Side-chain substitutions in a minibinder against a HIRAN domain-containing protein

The target was a HIRAN domain-containing protein from Staphylococcaceae.

Target sequence: MGKYREFIYDDMIAGYNHYLKDITKLAKLKHKSLLDEEYPMTELDYEDELEAGIYLDDVVLKRNTNNKFDKNAIEVRSNDVLVGFIPKKLNKKVWKEIEDAPNDVHYELNYISEDVKDEFIINEDYPERVSLAIYYDYD

Starting binder sequence: MSAEELYELVEEKMEIIEEIAKNPKEFPRALALVRELVARAIAIVEENGYEPKEAKRIRRAGIQAIQRVIMYAPEDKREELLQLRRKFRKALSQ

All structures and outcomes were computed, not measured, with each effect reflecting how a structure prediction model rated the interface.

The Y72R substitution, in helix 3 of the binder, gave a large predicted gain. Tyrosine had rested against target F7 and hydrogen-bonded to target D10. Arginine kept the packing and made a salt bridge to D10, suggesting that a long, positive side chain suited this pairing of an aromatic ring and an acid. Elsewhere, binder M71 met target E108, while binder R86 lost its salt bridge to target D45. The mutant became the parent sequence.

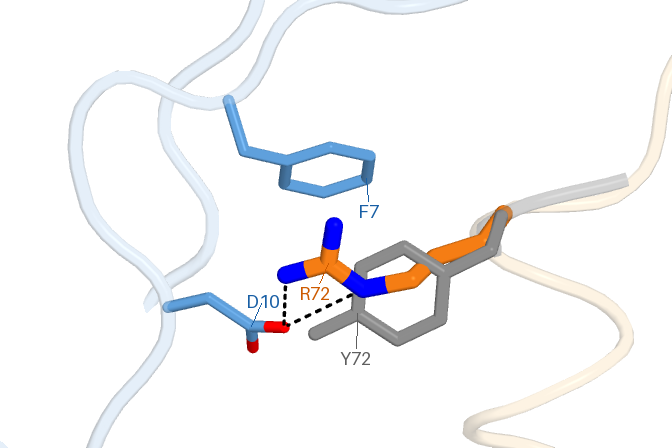
Y72R beside target F7 and D10, with the old side chain in gray, the new one in orange and target residues in blue. These views use one predicted model apiece and draw its polar contacts as dashes; the text goes by what most predictions agree on, which may be fewer bonds.

Predicted affinity fell sharply with P24Y/R57W. Binder P24 in helix 2 had lain against target Y4, and binder R57 in helix 3 against target Y126. The bulky rings may have fitted poorly there, but the mutant could not be placed reliably on the target, and neither substitution was tested alone. Both were discarded.

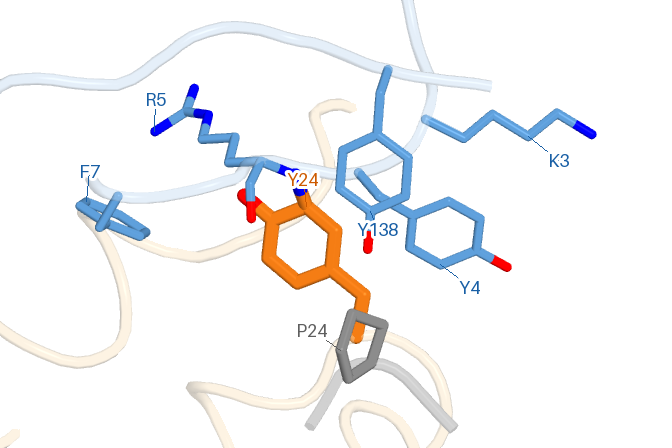
P24Y with target K3, Y4, R5, F7 and Y138.

The Q67R mutant came out far behind in the prediction and was dropped. In the parent sequence, this helix 3 glutamine touched target A52 and hydrogen-bonded to target Y55. A longer, charged side chain may have been unable to reproduce that arrangement, although the modelled complex was too uncertain to show what arginine did.

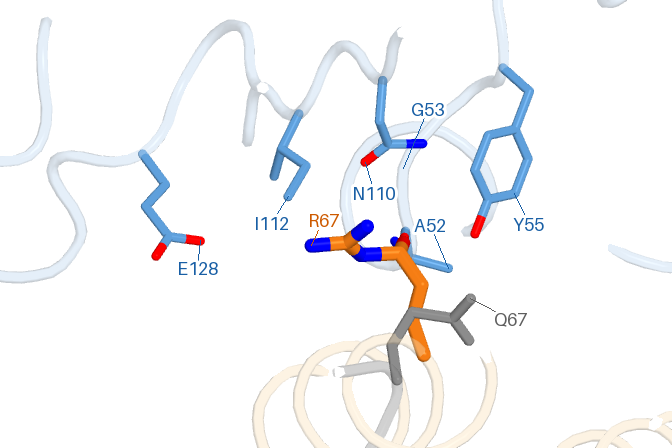
Q67R among target residues including A52, Y55, N110 and I112.

D76E, in binder helix 4, brought a predicted loss. Aspartate had made no consistent contact with the target, and glutamate, longer by a methylene group, only grazed target K3. These contacts did not explain the loss. The parent sequence kept D76.

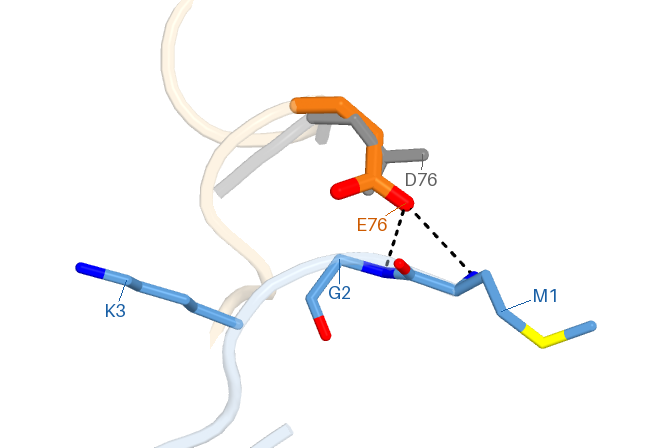
D76E near target M1, G2 and K3.

With R59K in helix 3, the design was expected to be a much weaker binder. Lysine preserved the salt bridge to target E51, but binder K56 lost its bridge to target E114, and binder R89 lost its packing against target E47 and its bridge to E51. Positive charge alone seemed insufficient, perhaps because the broad guanidinium group of arginine helped to hold the surrounding interface in position. R59 stayed.

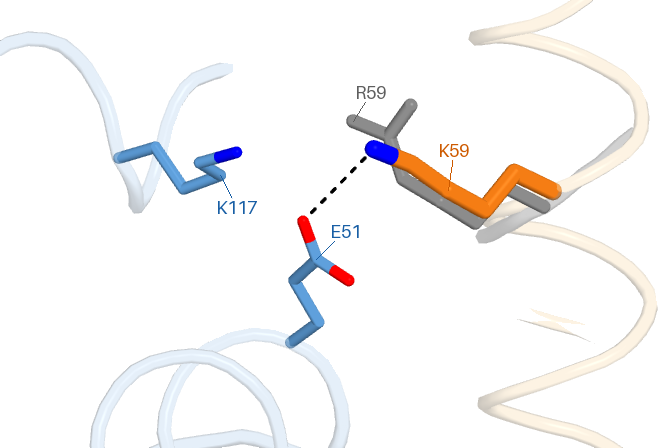
R59K with target E51 and K117.

Predicted affinity rose with R89H in helix 4. Histidine gave up the salt bridges that arginine had made to target E47 and E51, yet still lay against target L44, E47 and D48. Meanwhile, binder R60 settled against target E51, binder Q64 hydrogen-bonded to the backbone of that residue, and binder R85 packed against target D48. The compact ring may have let these helices seat more closely. H89 joined R72 in the parent sequence.

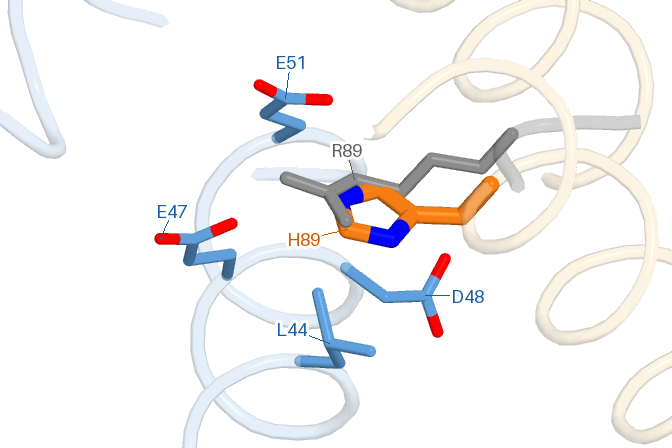
R89H beside target L44, E47, D48 and E51.

Q67L/P74Q produced a large predicted loss and was not retained. Leucine could not supply the side-chain hydrogen bond from binder Q67 to target Y55, and the other substitution removed the loop proline that had rested on target Y4. Either could have mattered, and no dependable binding geometry emerged to help distinguish them.

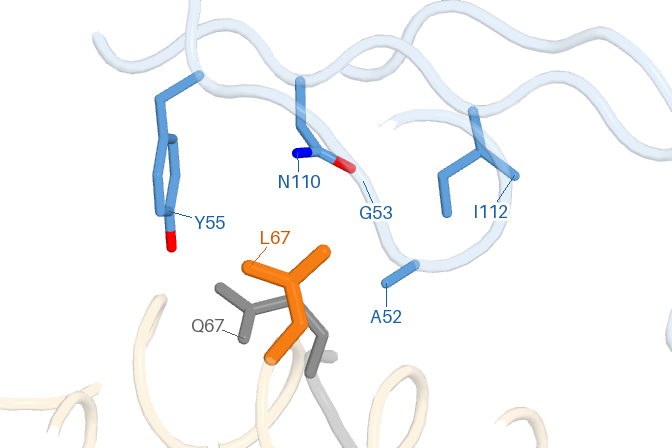
Q67L with target A52, G53, Y55, N110 and I112.

For R72E, predicted affinity dropped steeply. Binder R72 had contacted target F7 and D10 and paired with the charge of the latter. The mutant's position on the target was uncertain, but repulsion from D10 would fit the order seen at this site, with positive arginine favored over neutral tyrosine and over negative glutamate. Arginine was retained.

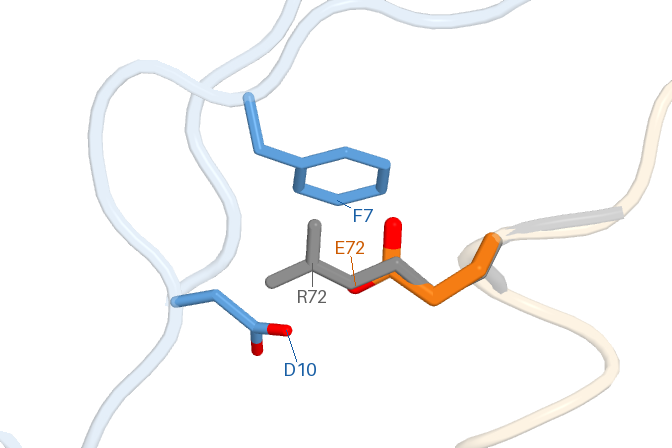
R72E laid onto the pose of the parent sequence, beside target F7 and D10.

The P74R mutant fell far behind the parent sequence in the prediction. In the loop between helices 3 and 4, arginine still touched target Y4 and also reached target K3, but the backbone-to-backbone hydrogen bond between binder E75 and target K3 disappeared. Proline restricts backbone rotation and may have held the loop in the shape needed for that bond. It remained in place.

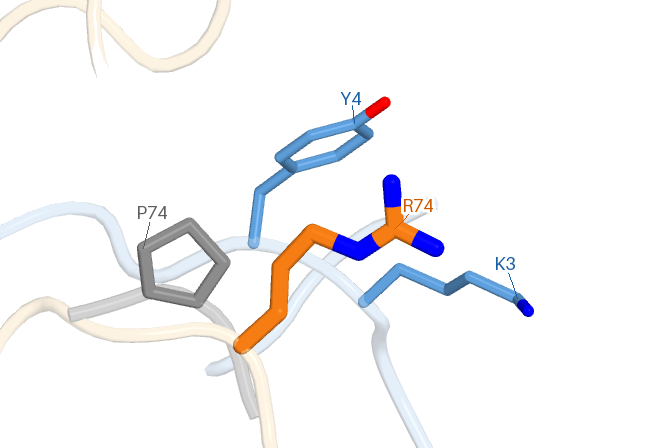
P74R next to target K3 and Y4.

A large predicted loss followed R59N/M71R, both in helix 3. The short, neutral asparagine scarcely reached target E51, where arginine had provided packing and a salt bridge. Binder R71 kept the backbone hydrogen bond to target R5, lay against target F7 and A133, and formed salt bridges to target D10 and E108. Binder R60 and H89 also gained hydrogen bonds to the target backbone, while binder R85 left target A52. The pair was discarded.

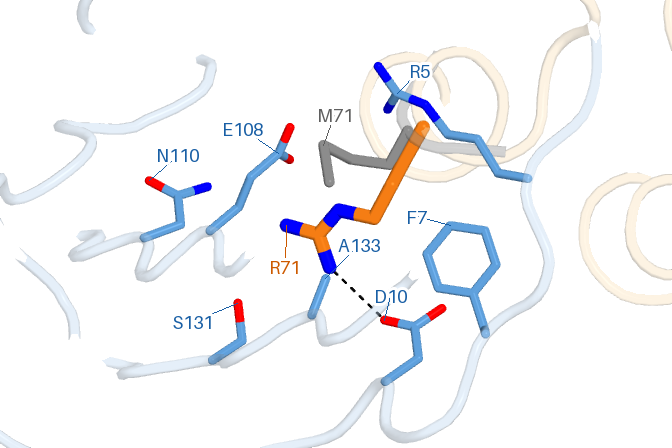
M71R in the double mutant, with target residues including R5, F7, D10, E108 and A133.

M71R alone left predicted affinity essentially unchanged and was not adopted. The backbone bond to target R5 persisted, and methionine's packing against target E108 again gave way to contacts with target F7 and A133 and bridges to D10 and E108. The cost of stripping water from these charges may have offset their attraction. This result pointed to R59N as the likely source of the preceding loss.

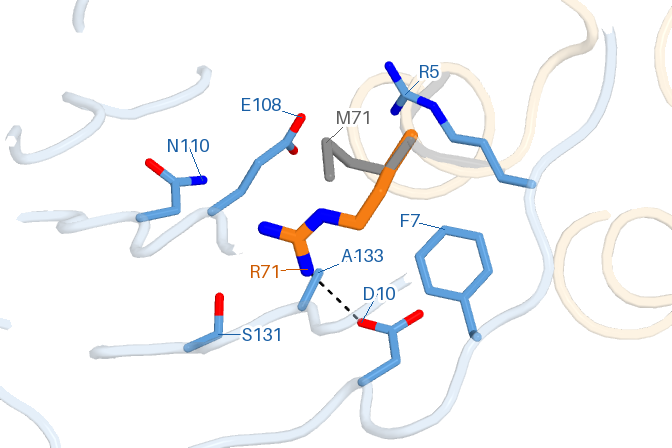
M71R alone, with target residues including R5, F7, D10, E108 and A133.

The Q64W mutant, altered in helix 3, was expected to be a weaker binder. Glutamine had touched target I112 and hydrogen-bonded to target R129 and the backbone of target E51. Tryptophan leaned on I112 and R129 without those bonds, which suggested that the amide was worth more than added bulk. The loss came even though binder R68 exchanged an unfavorable approach to target R129 for a salt bridge to target D10. Q64 was kept.

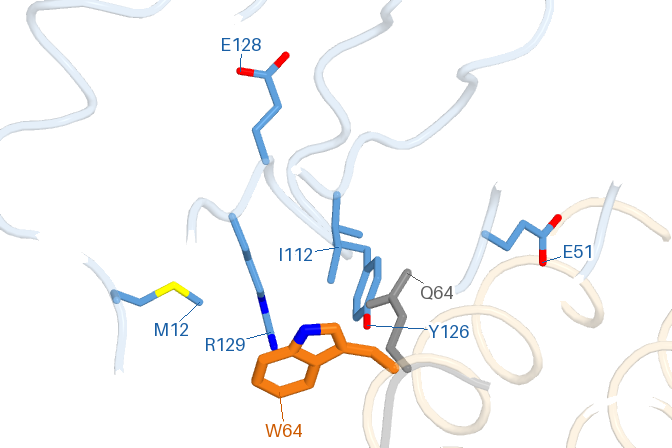
Q64W among target residues including E51, I112, Y126 and R129.

I63V/E75V came out ahead in the prediction. In helix 3, the smaller V63 covered target E51 and A52 as isoleucine had. In helix 4, V75 preserved glutamate's packing and backbone hydrogen bond with target K3. Binder R60 added a hydrogen bond to the backbone of target E114. A subtle improvement in fit was plausible, but neither valine could be credited separately. Both entered the parent sequence.

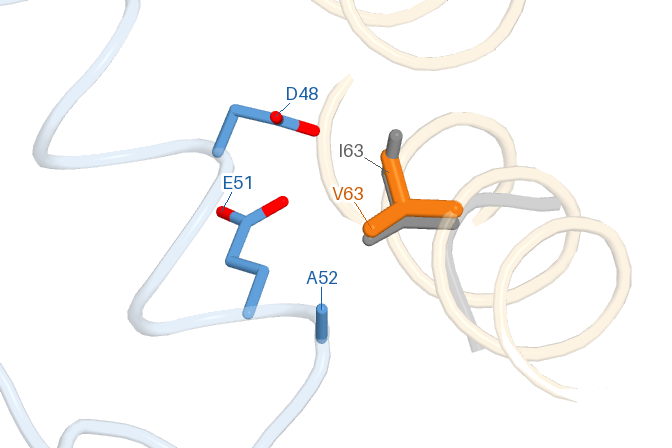
I63V beside target D48, E51 and A52.

R60D, in helix 3, lowered predicted affinity greatly and was rejected. Arginine had stretched along target E51 and E114 and hydrogen-bonded to the backbone of target S113 and E114. Aspartate made none of these contacts and put a negative charge near E51, so poor reach and repulsion probably acted together. The salt bridge from binder K56 to target D115 was also lost.

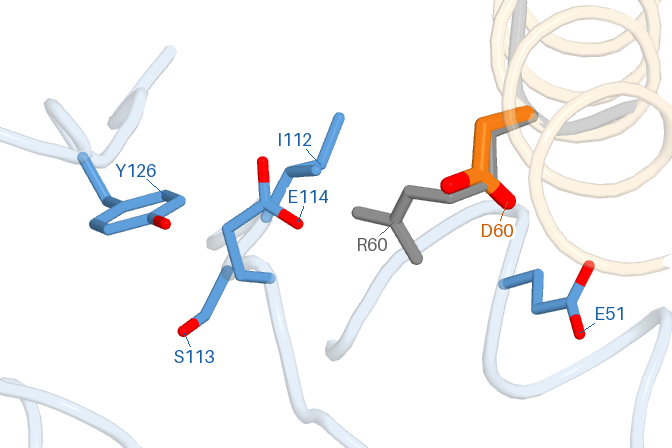
R60D with target E51, I112, S113, E114 and Y126.

The reversion H89R led to a large predicted loss. Histidine had fitted against target L44, E47 and D48 and, in this parent sequence, hydrogen-bonded to the D48 backbone. Arginine formed salt bridges to target E47, D48 and E51, but lost that bond and the L44 contact. The contacts that binder R60, Q64 and R85 had gained with R89H vanished too, supporting the inference that fit mattered more here than charge pairing. H89 stayed.

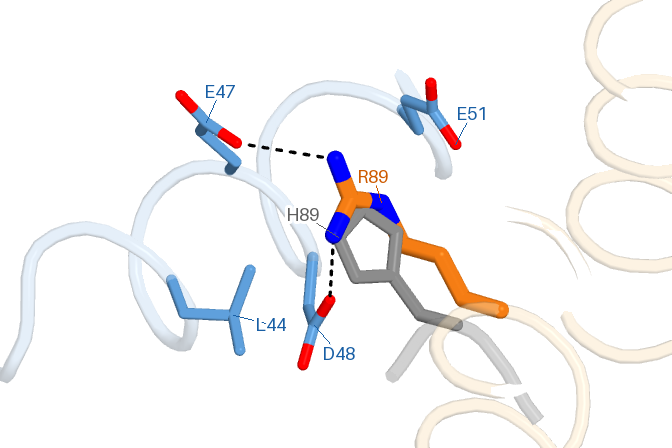
H89R beside target L44, E47, D48 and E51.

The H89I mutant was expected to bind much more weakly than the parent sequence and was set aside. Isoleucine touched only target D48 and had no polar group to bond to its backbone. Nearby, binder R85 lost its packing against target D48 and A52, as did binder R86 against target D45. Being shorter than arginine was apparently not enough without histidine's flat, polar ring.

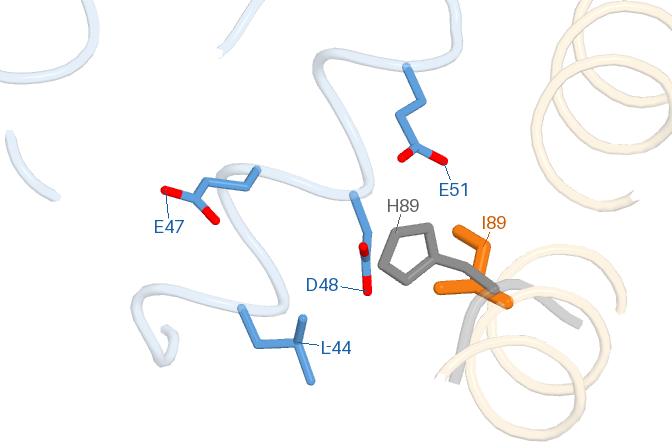
H89I beside target L44, E47, D48 and E51.

With Q67Y/R78D, predicted affinity fell by a wide margin, and neither substitution was kept. Binder R78 in helix 4 had lain against the like-charged target R5, so an acid there might have relieved repulsion. However, the mutant also put a bulky ring in place of the glutamine that met target A52 and Y55. No reliable complex was obtained, and the effect of R78D itself remained unknown.

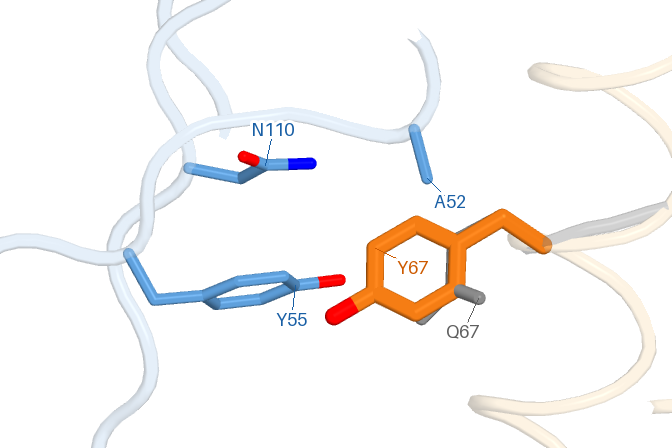
Q67Y laid onto the pose of the parent sequence, with target A52, Y55 and N110.

R59A/D76E ended far behind in the prediction and was dropped. Alanine gave up the packing and salt bridge with target E51, while binder E76 hydrogen-bonded to the backbone of target G2, where aspartate had merely brushed target K3. Removal of R59 was a plausible cause, but D76E had been unfavorable in an earlier parent sequence and may have contributed.

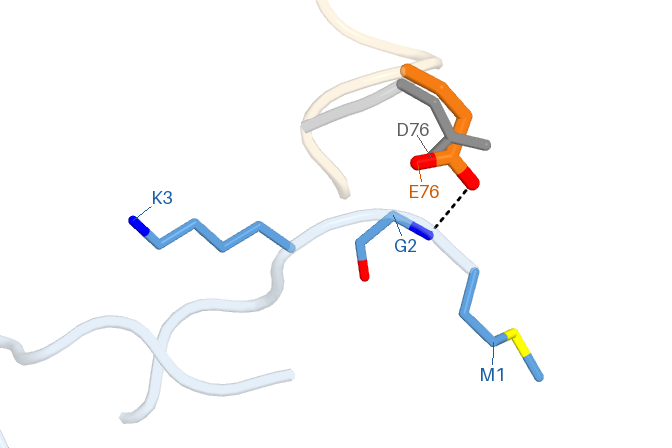
D76E in the double mutant, near target M1, G2 and K3.

The prediction for P74V/H89D was a large loss, leaving the parent sequence unchanged. The mutant lacked the loop proline that contacted target Y4, and carried an acid where histidine had met target L44, E47 and D48. A looser loop and charge repulsion were both possible, but the binder's placement was too uncertain to assess either.

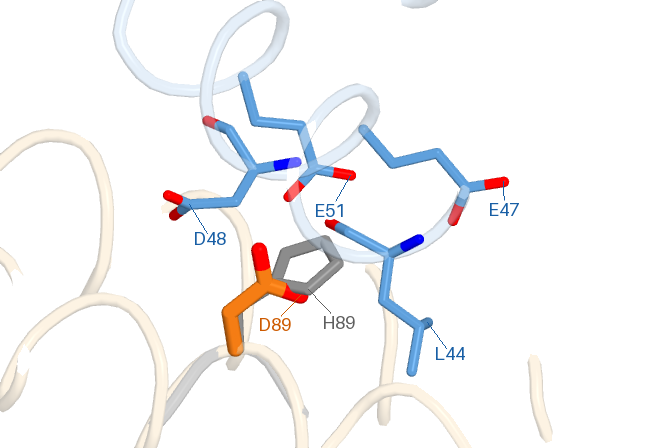
H89D laid onto the pose of the parent sequence, with target L44, E47, D48 and E51.

The best design overall carried I63V/Y72R/E75V/R89H and was expected to be a much stronger binder than the starting sequence, with a confidently predicted interface.

Final binder sequence: MSAEELYELVEEKMEIIEEIAKNPKEFPRALALVRELVARAIAIVEENGYEPKEAKRIRRAGVQAIQRVIMRAPVDKREELLQLRRKFHKALSQ

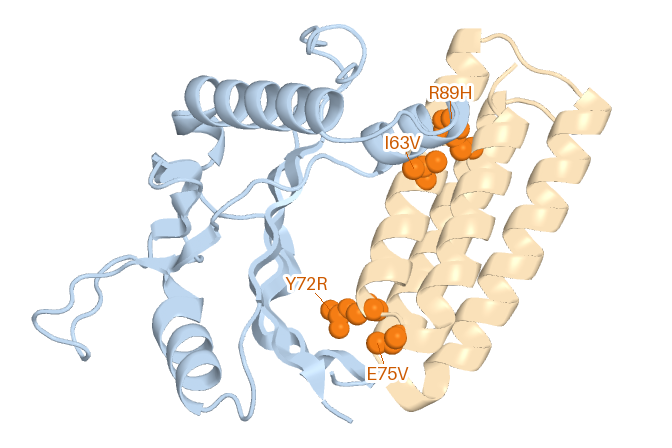
The whole final complex, with the target in pale blue, the binder in pale orange and side chains that differ from the start as orange spheres.

Against this largely acidic site, the predictions favored arginine at particular positions in binder helix 3: R59 for target E51, R60 for the backbone of target S113 and E114, and R72 for target F7 and D10. Between them, they favored glutamine at binder positions 64 and 67, hydrogen-bonding to the target E51 backbone and target Y55, respectively. Proline was preferred at binder position 74, against target Y4, and valines at 63 and 75 were favored as a pair. In helix 4, binder R85 and R86 engaged the target acids D45, D48 and E49, although neither was varied, while position 89 did best with a compact, polar histidine.

The predictions disfavored acids at binder positions 60 and 72, lysine at 59, tryptophan at 64, arginine at 74, glutamate at 76, isoleucine at 89 and every mutant that replaced Q67. Extra salt bridges did not ensure a predicted gain: arginine brought no benefit at 71 and trailed histidine at 89. Positive charge appeared to help where it also preserved the packing and backbone hydrogen bonds around it.